Shaping a minibinder against a Bacillota histidine kinase

The starting design is a 63-residue minibinder with two helices, the first lying across strands of its target, a histidine kinase from Bacillota (possibly just one domain of it). Every structure and outcome here is a computed prediction, with no assay behind it.

Target sequence: MKLTIHESNDQDELEIIVKCKEMNEEVIKVLTSIRSLERKVLGTLDGKIHLLLPSDIFYFESVDKKNFAYTKQSVYEVSLRLYQIEELFGDGNFFRATKATILNLDKIKTITPRLGGRVEVTLDNGENMIVSRQYVSGLKEKIGF

Starting binder: QSESRRSRILRAAAALRRTARMLEFEIEDAGDGDGEALRRLKSQLAIVEEMIRRLKEELSKLQ

Folding the sequences together gives this model.
Amino acid sequence: MKLTIHESNDQDELEIIVKCKEMNEEVIKVLTSIRSLERKVLGTLDGKIHLLLPSDIFYFESVDKKNFAYTKQSVYEVSLRLYQIEELFGDGNFFRATKATILNLDKIKTITPRLGGRVEVTLDNGENMIVSRQYVSGLKEKIGF
Amino acid sequence: QSESRRSRILRAAAALRRTARMLEFEIEDAGDGDGEALRRLKSQLAIVEEMIRRLKEELSKLQ
């Protein structure tokens, strides 16, 4: 298997090209592995299971031993616990902002320091959230402010 | 496509929890300061907490 990397200022998005003589089992395994990098979140709403894109999720919140994903359009119940969400998506854009909240860093519009070592963020949808002081140092390291 | 009633209630409860969180921080920041302002903040927090409780009761009736 040959791996070639092309870097260009004209490239607007990550592109993966698989060149093969035929679609055999080895190629299918490679495609399956690449597909797993874009993990979808299962969410339940009104008795239906929805496949949620991580990029559509603003935050997760734990309430009364249940976990929810909040999107622009709806709120979905998820079976994943917050610590599992951190394990699956913590290398990406999801960050634990409180004991009960995991925030999508790609949805942050502004960051405002507050008294007591806390930070307030505004999200692209206009919602305001407070990052608890114990998580602020981690947020600073991840975003670089 | 309209948002379902369950989803709307969950979103409303989330907004109220954020309001409660902000009030809690304002109470913390007030410390030993203005006693009347502190009493007002605590009264507002109690109202918001009651609204959240009522929304939780409404959710339980949907299931």

Along the first helix, binder L10 and A14 rest against target F68, V75 and Y70. Binder R11 hydrogen-bonds to the backbone of target T71, while R17 and R18 form salt bridges with target E61 and E127. Farther along, binder M22 and F25 meet target I130, and E28 and D29 pair with target R118. From the second helix, K56 reaches target D64. Each step mutates the current lead, initially this design, and is compared with it.

What does R11→I do in the binder's first helix?

Result: It is expected to reduce affinity sharply, and no reliable bound arrangement emerges. Arginine lay along target S74 and V75 while bonding to the T71 backbone. Isoleucine's side chain cannot donate that hydrogen bond, a likely cause.

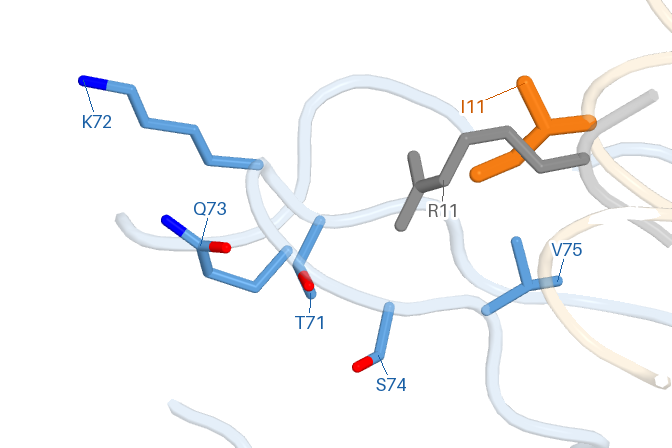
R11→I beside target T71 to V75, with the old side chain gray, the new one orange and target residues blue. Here and below, any dashes link polar atoms that lie close in one sampled model; the text follows the consensus of the predictions, so the two can differ.

How does the binder fare with R11→G + E28→D, both in the first helix?

Result: A large reduction in affinity is expected, with the binder's placement uncertain. Glycine removes the side chain that reached target T71 and tends to destabilize helices. Aspartate shortens the acid that paired with target R118. Either could contribute.

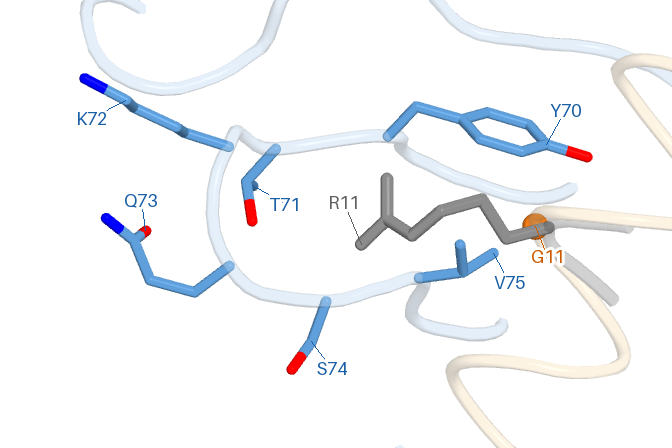
R11→G near target Y70 to V75.

What about A14→I, in the same helix?

Result: This mutation is expected to reduce affinity greatly, and the complex cannot be modelled with confidence. Alanine sat against the ring of target Y70, probably leaving too little room for a branched side chain.

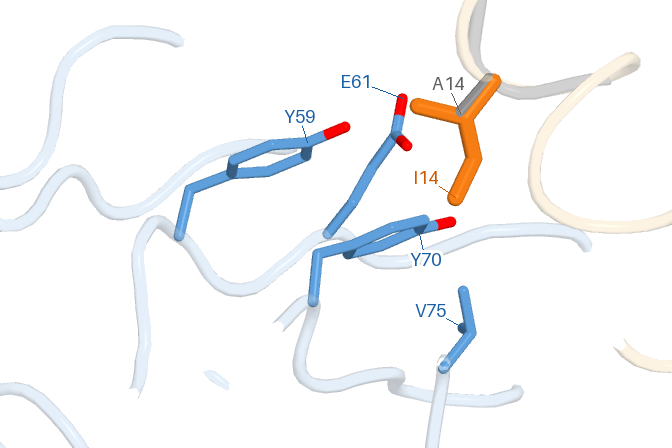
A14→I near target Y59, E61, Y70 and V75, with the variant laid onto the earlier design's pose.

What follows from R6→H + R18→A?

Result: The pair is expected to reduce affinity steeply, leaving no dependable binding position. Histidine could ease repulsion between binder R6 and target K66, but alanine gives up R18's hydrogen bond to target Y59 and salt bridge to E127. That loss seems the likelier cause, though it is not tested alone.

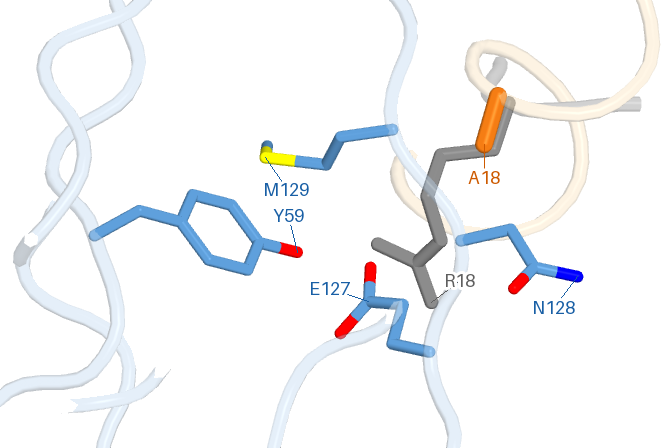
R18→A near target Y59, E127, N128 and M129.

How do F25→E + E26→D play out, late in the first helix?

Result: They are expected to enhance affinity, and this variant becomes the current lead. Binder F25 leaned on target R118 and I130, while E26 had no lasting contact. Both new acids form salt bridges with R118, and E25 also hydrogen-bonds to target S132. Matching the arginine's positive charge plausibly explains the gain.

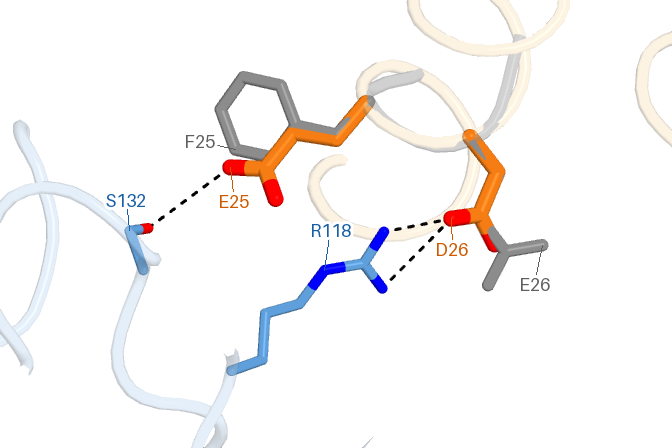
F25→E + E26→D near target R118 and S132, with the old binder laid onto the new pose.

What happens with S4→P + R21→L, in the opening loop and first helix?

Result: Affinity is expected to be enhanced, so both mutations are carried forward. Binder R21 only grazed target T98, A100 and T101, whereas leucine settles against target K99. Removing a positive charge near that lysine may help. Position 4 has no persistent contact before or after, though proline could matter by stiffening the loop.

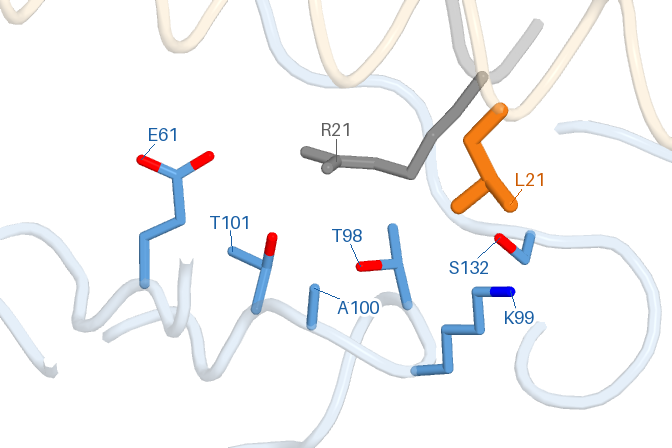
R21→L near target T98, K99, A100 and T101.

Where do E25→D + D29→T take the design?

Result: They are expected to reduce affinity substantially. Binder D25 keeps the salt bridge to target R118 but loses glutamate's links to target R133 and S132. Neutral T29 merely brushes R133, where aspartate formed a salt bridge. Leaving R133 without these partners probably costs the design.

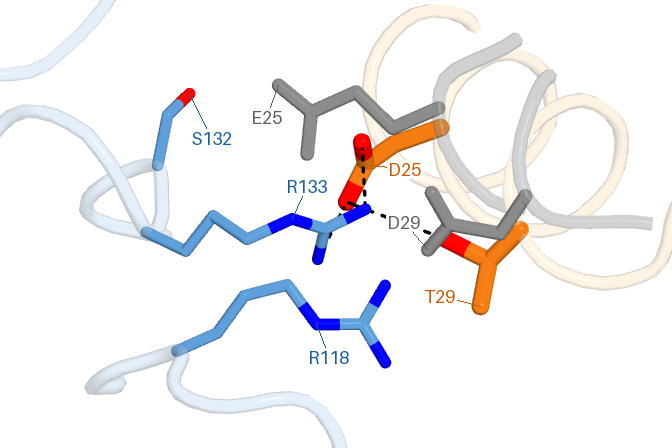
E25→D + D29→T near target R118, S132 and R133.

What is the effect of L21→D + D29→W?

Result: Here a large reduction in affinity is expected. Binder D21 still touches target K99 but forms no salt bridge, and W29 lies against target R133 without balancing its charge. Binder R17 also loses target E61 and V63, suggesting that the helix shifts. The two mutations' effects cannot be separated.

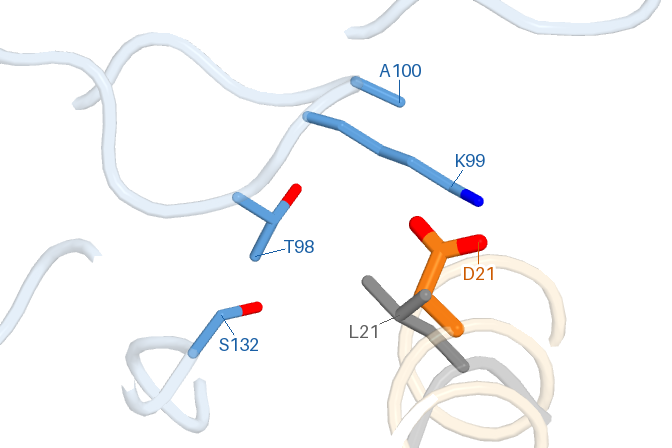
L21→D near target T98, K99, A100 and S132.

How does M22→V change things in the first helix?

Result: Valine is expected to enhance affinity and joins the current lead. Binder M22 touched target R118 and hydrogen-bonded to it through the backbone. V22 nestles against both R118 and target I130, so a compact hydrophobic group seems to fit well. The gain comes even though binder E25 loses its bonds to target S132 and R133.

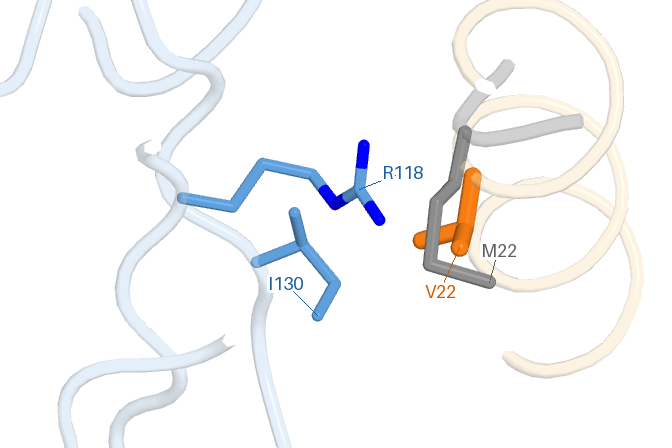
M22→V near target R118 and I130.

And E28→V, toward the end of that helix?

Result: Affinity is expected to stay about the same, and the lead is unchanged. Binder E28 only skims target R133 in this comparison, and valine makes no lasting contact, so there is apparently little to lose.

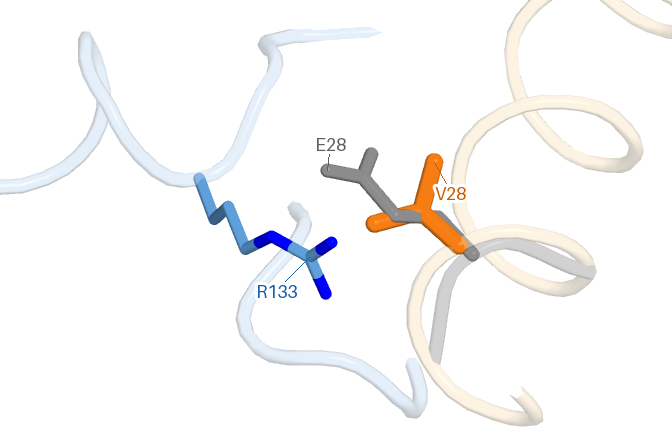
E28→V near target R133.

What comes of R6→S + L10→R, early in the first helix?

Result: Together they are expected to enhance affinity, giving a new current lead. Binder L10 touched target V75, while R10 spans V75 and F68, as arginine's long hydrocarbon stem allows. S6 gives up R6's hydrogen bond to the V75 backbone, but binder S7 takes it over. Neither mutation can be credited alone.

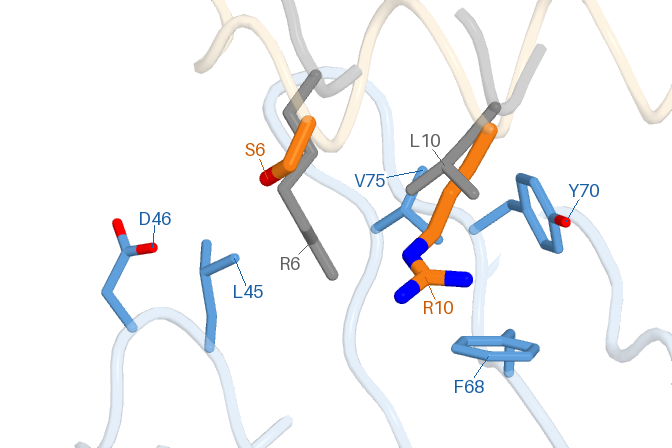
R6→S + L10→R near target L45, D46, F68, Y70 and V75.

What do R11→L + D26→K do?

Result: They are expected to reduce affinity severely, and no trustworthy complex is predicted. Leucine cannot reproduce binder R11's hydrogen bond to target T71 or its salt bridge to E127. Lysine puts a positive charge where binder D26 paired with target R118. Both could hurt, and the outcome fits the earlier replacements of R11.

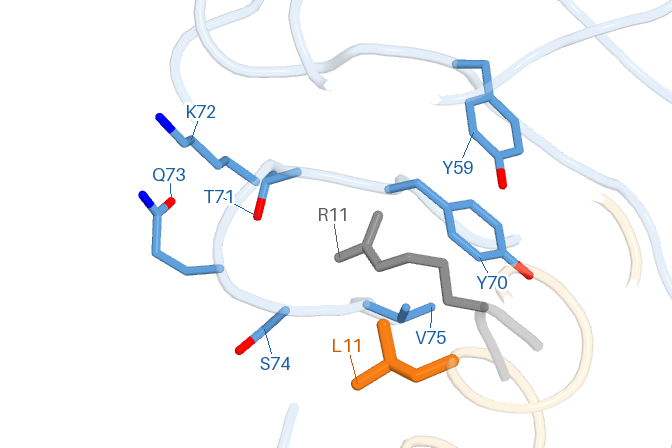
R11→L near target Y59 and Y70 to V75.

In the second helix, what do A37→I + R39→A bring?

Result: Expected affinity is essentially unchanged, and neither is kept. These binder positions make no sustained contact with the target before or after, which probably explains the indifference.

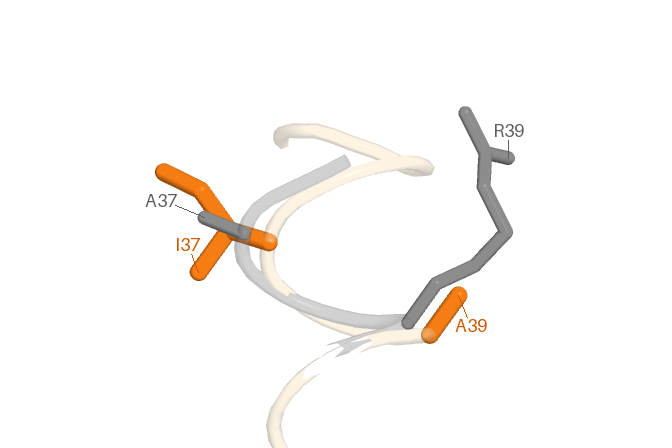
A37→I + R39→A, with no target residue close enough to draw.

How about S43→A + K61→A, in that same helix?

Result: No real change in affinity is expected, so the lead stands. Alanine generally suits helices, but neither binder position engages the target, with old or new side chains.

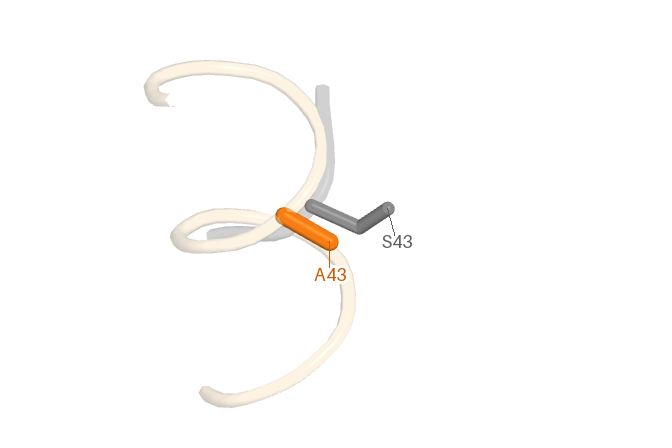
S43→A, with no target residue close enough to draw.

Back in the first helix, how do R10→Y + R17→K fare?

Result: This pair is expected to reduce affinity heavily, and where the binder sits becomes unclear. A rigid tyrosine may not fit over target F68 and V75 as flexible arginine does. Lysine keeps the charge but may miss binder R17's geometry against target E61 and V63. Either remains a possible cause.

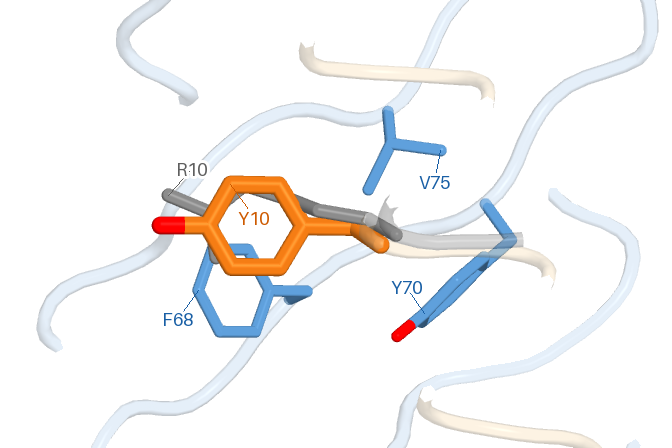
R10→Y near target F68, Y70 and V75.

What do E50→A + E58→R do in the second helix?

Result: Affinity is expected to hold roughly level, and the lead stays. The binder becomes more positive, but neither position has a stable target contact in either version.

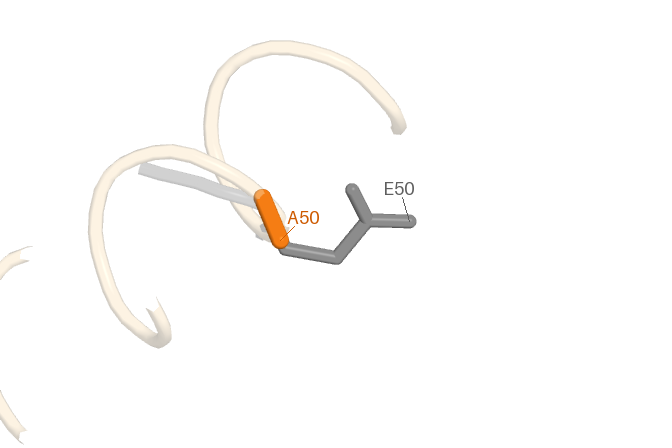
E50→A, with no target residue close enough to draw.

What happens with R17→L + E25→D?

Result: A steep reduction in affinity is expected. Binder L17 still touches target V63 but cannot pair with E61. Binder R18 takes up E61 instead and loses its hydrogen bond to target Y59. Meanwhile, the shorter D25 loses the salt bridge to target R118. Both mutations plausibly disrupt the charge pairing.

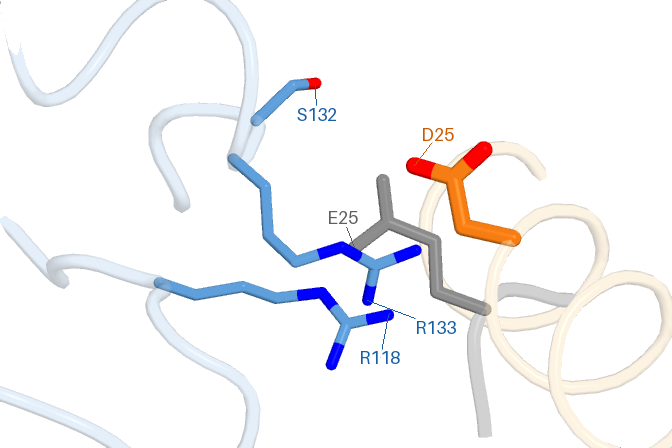
E25→D near target R118, S132 and R133.

The best design overall carries S4→P + R6→S + L10→R + R21→L + M22→V + F25→E + E26→D. It is expected to enhance affinity greatly over the start, and its interface is predicted with confidence.

Final binder: QSEPRSSRIRRAAAALRRTALVLEEDIEDAGDGDGEALRRLKSQLAIVEEMIRRLKEELSKLQ

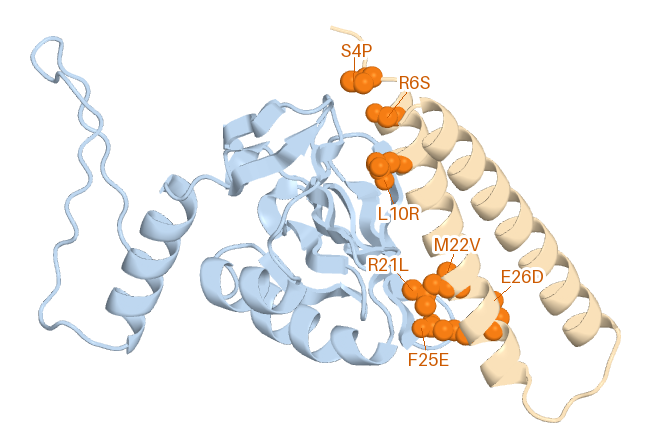
The final complex, with the target pale blue, the binder pale orange and side chains that differ from the start as orange spheres.

For this target, the predictions favor a helix that is positive along its early and middle turns and negative at its far end. Binder R11, R17 and R18 reach the target's T71 backbone, E61, Y59 and E127. Every variant replacing one of these arginines is predicted to bind far more weakly, although only R11 is tested alone. Binder S7 and R10 cover target V75, and position 14 appears to need a small side chain against target Y70.

Farther along, the predictions favor leucine at binder position 21, which ends up against target T98, and valine at 22, against target R118 and I130. Acids at 25, 26 and 29 complement target R118 and R133, with glutamate apparently preferred over aspartate at 25. Binder E28 also pairs with R133 in the final model, but seems dispensable. In the second helix, K56 keeps its salt bridge to target D64, while the positions tested make little difference. The predictions argue against replacing the interface arginines, adding bulk at 14, or shortening, neutralizing or reversing the acids at 25, 26 and 29, though those acid changes are seen only in combination.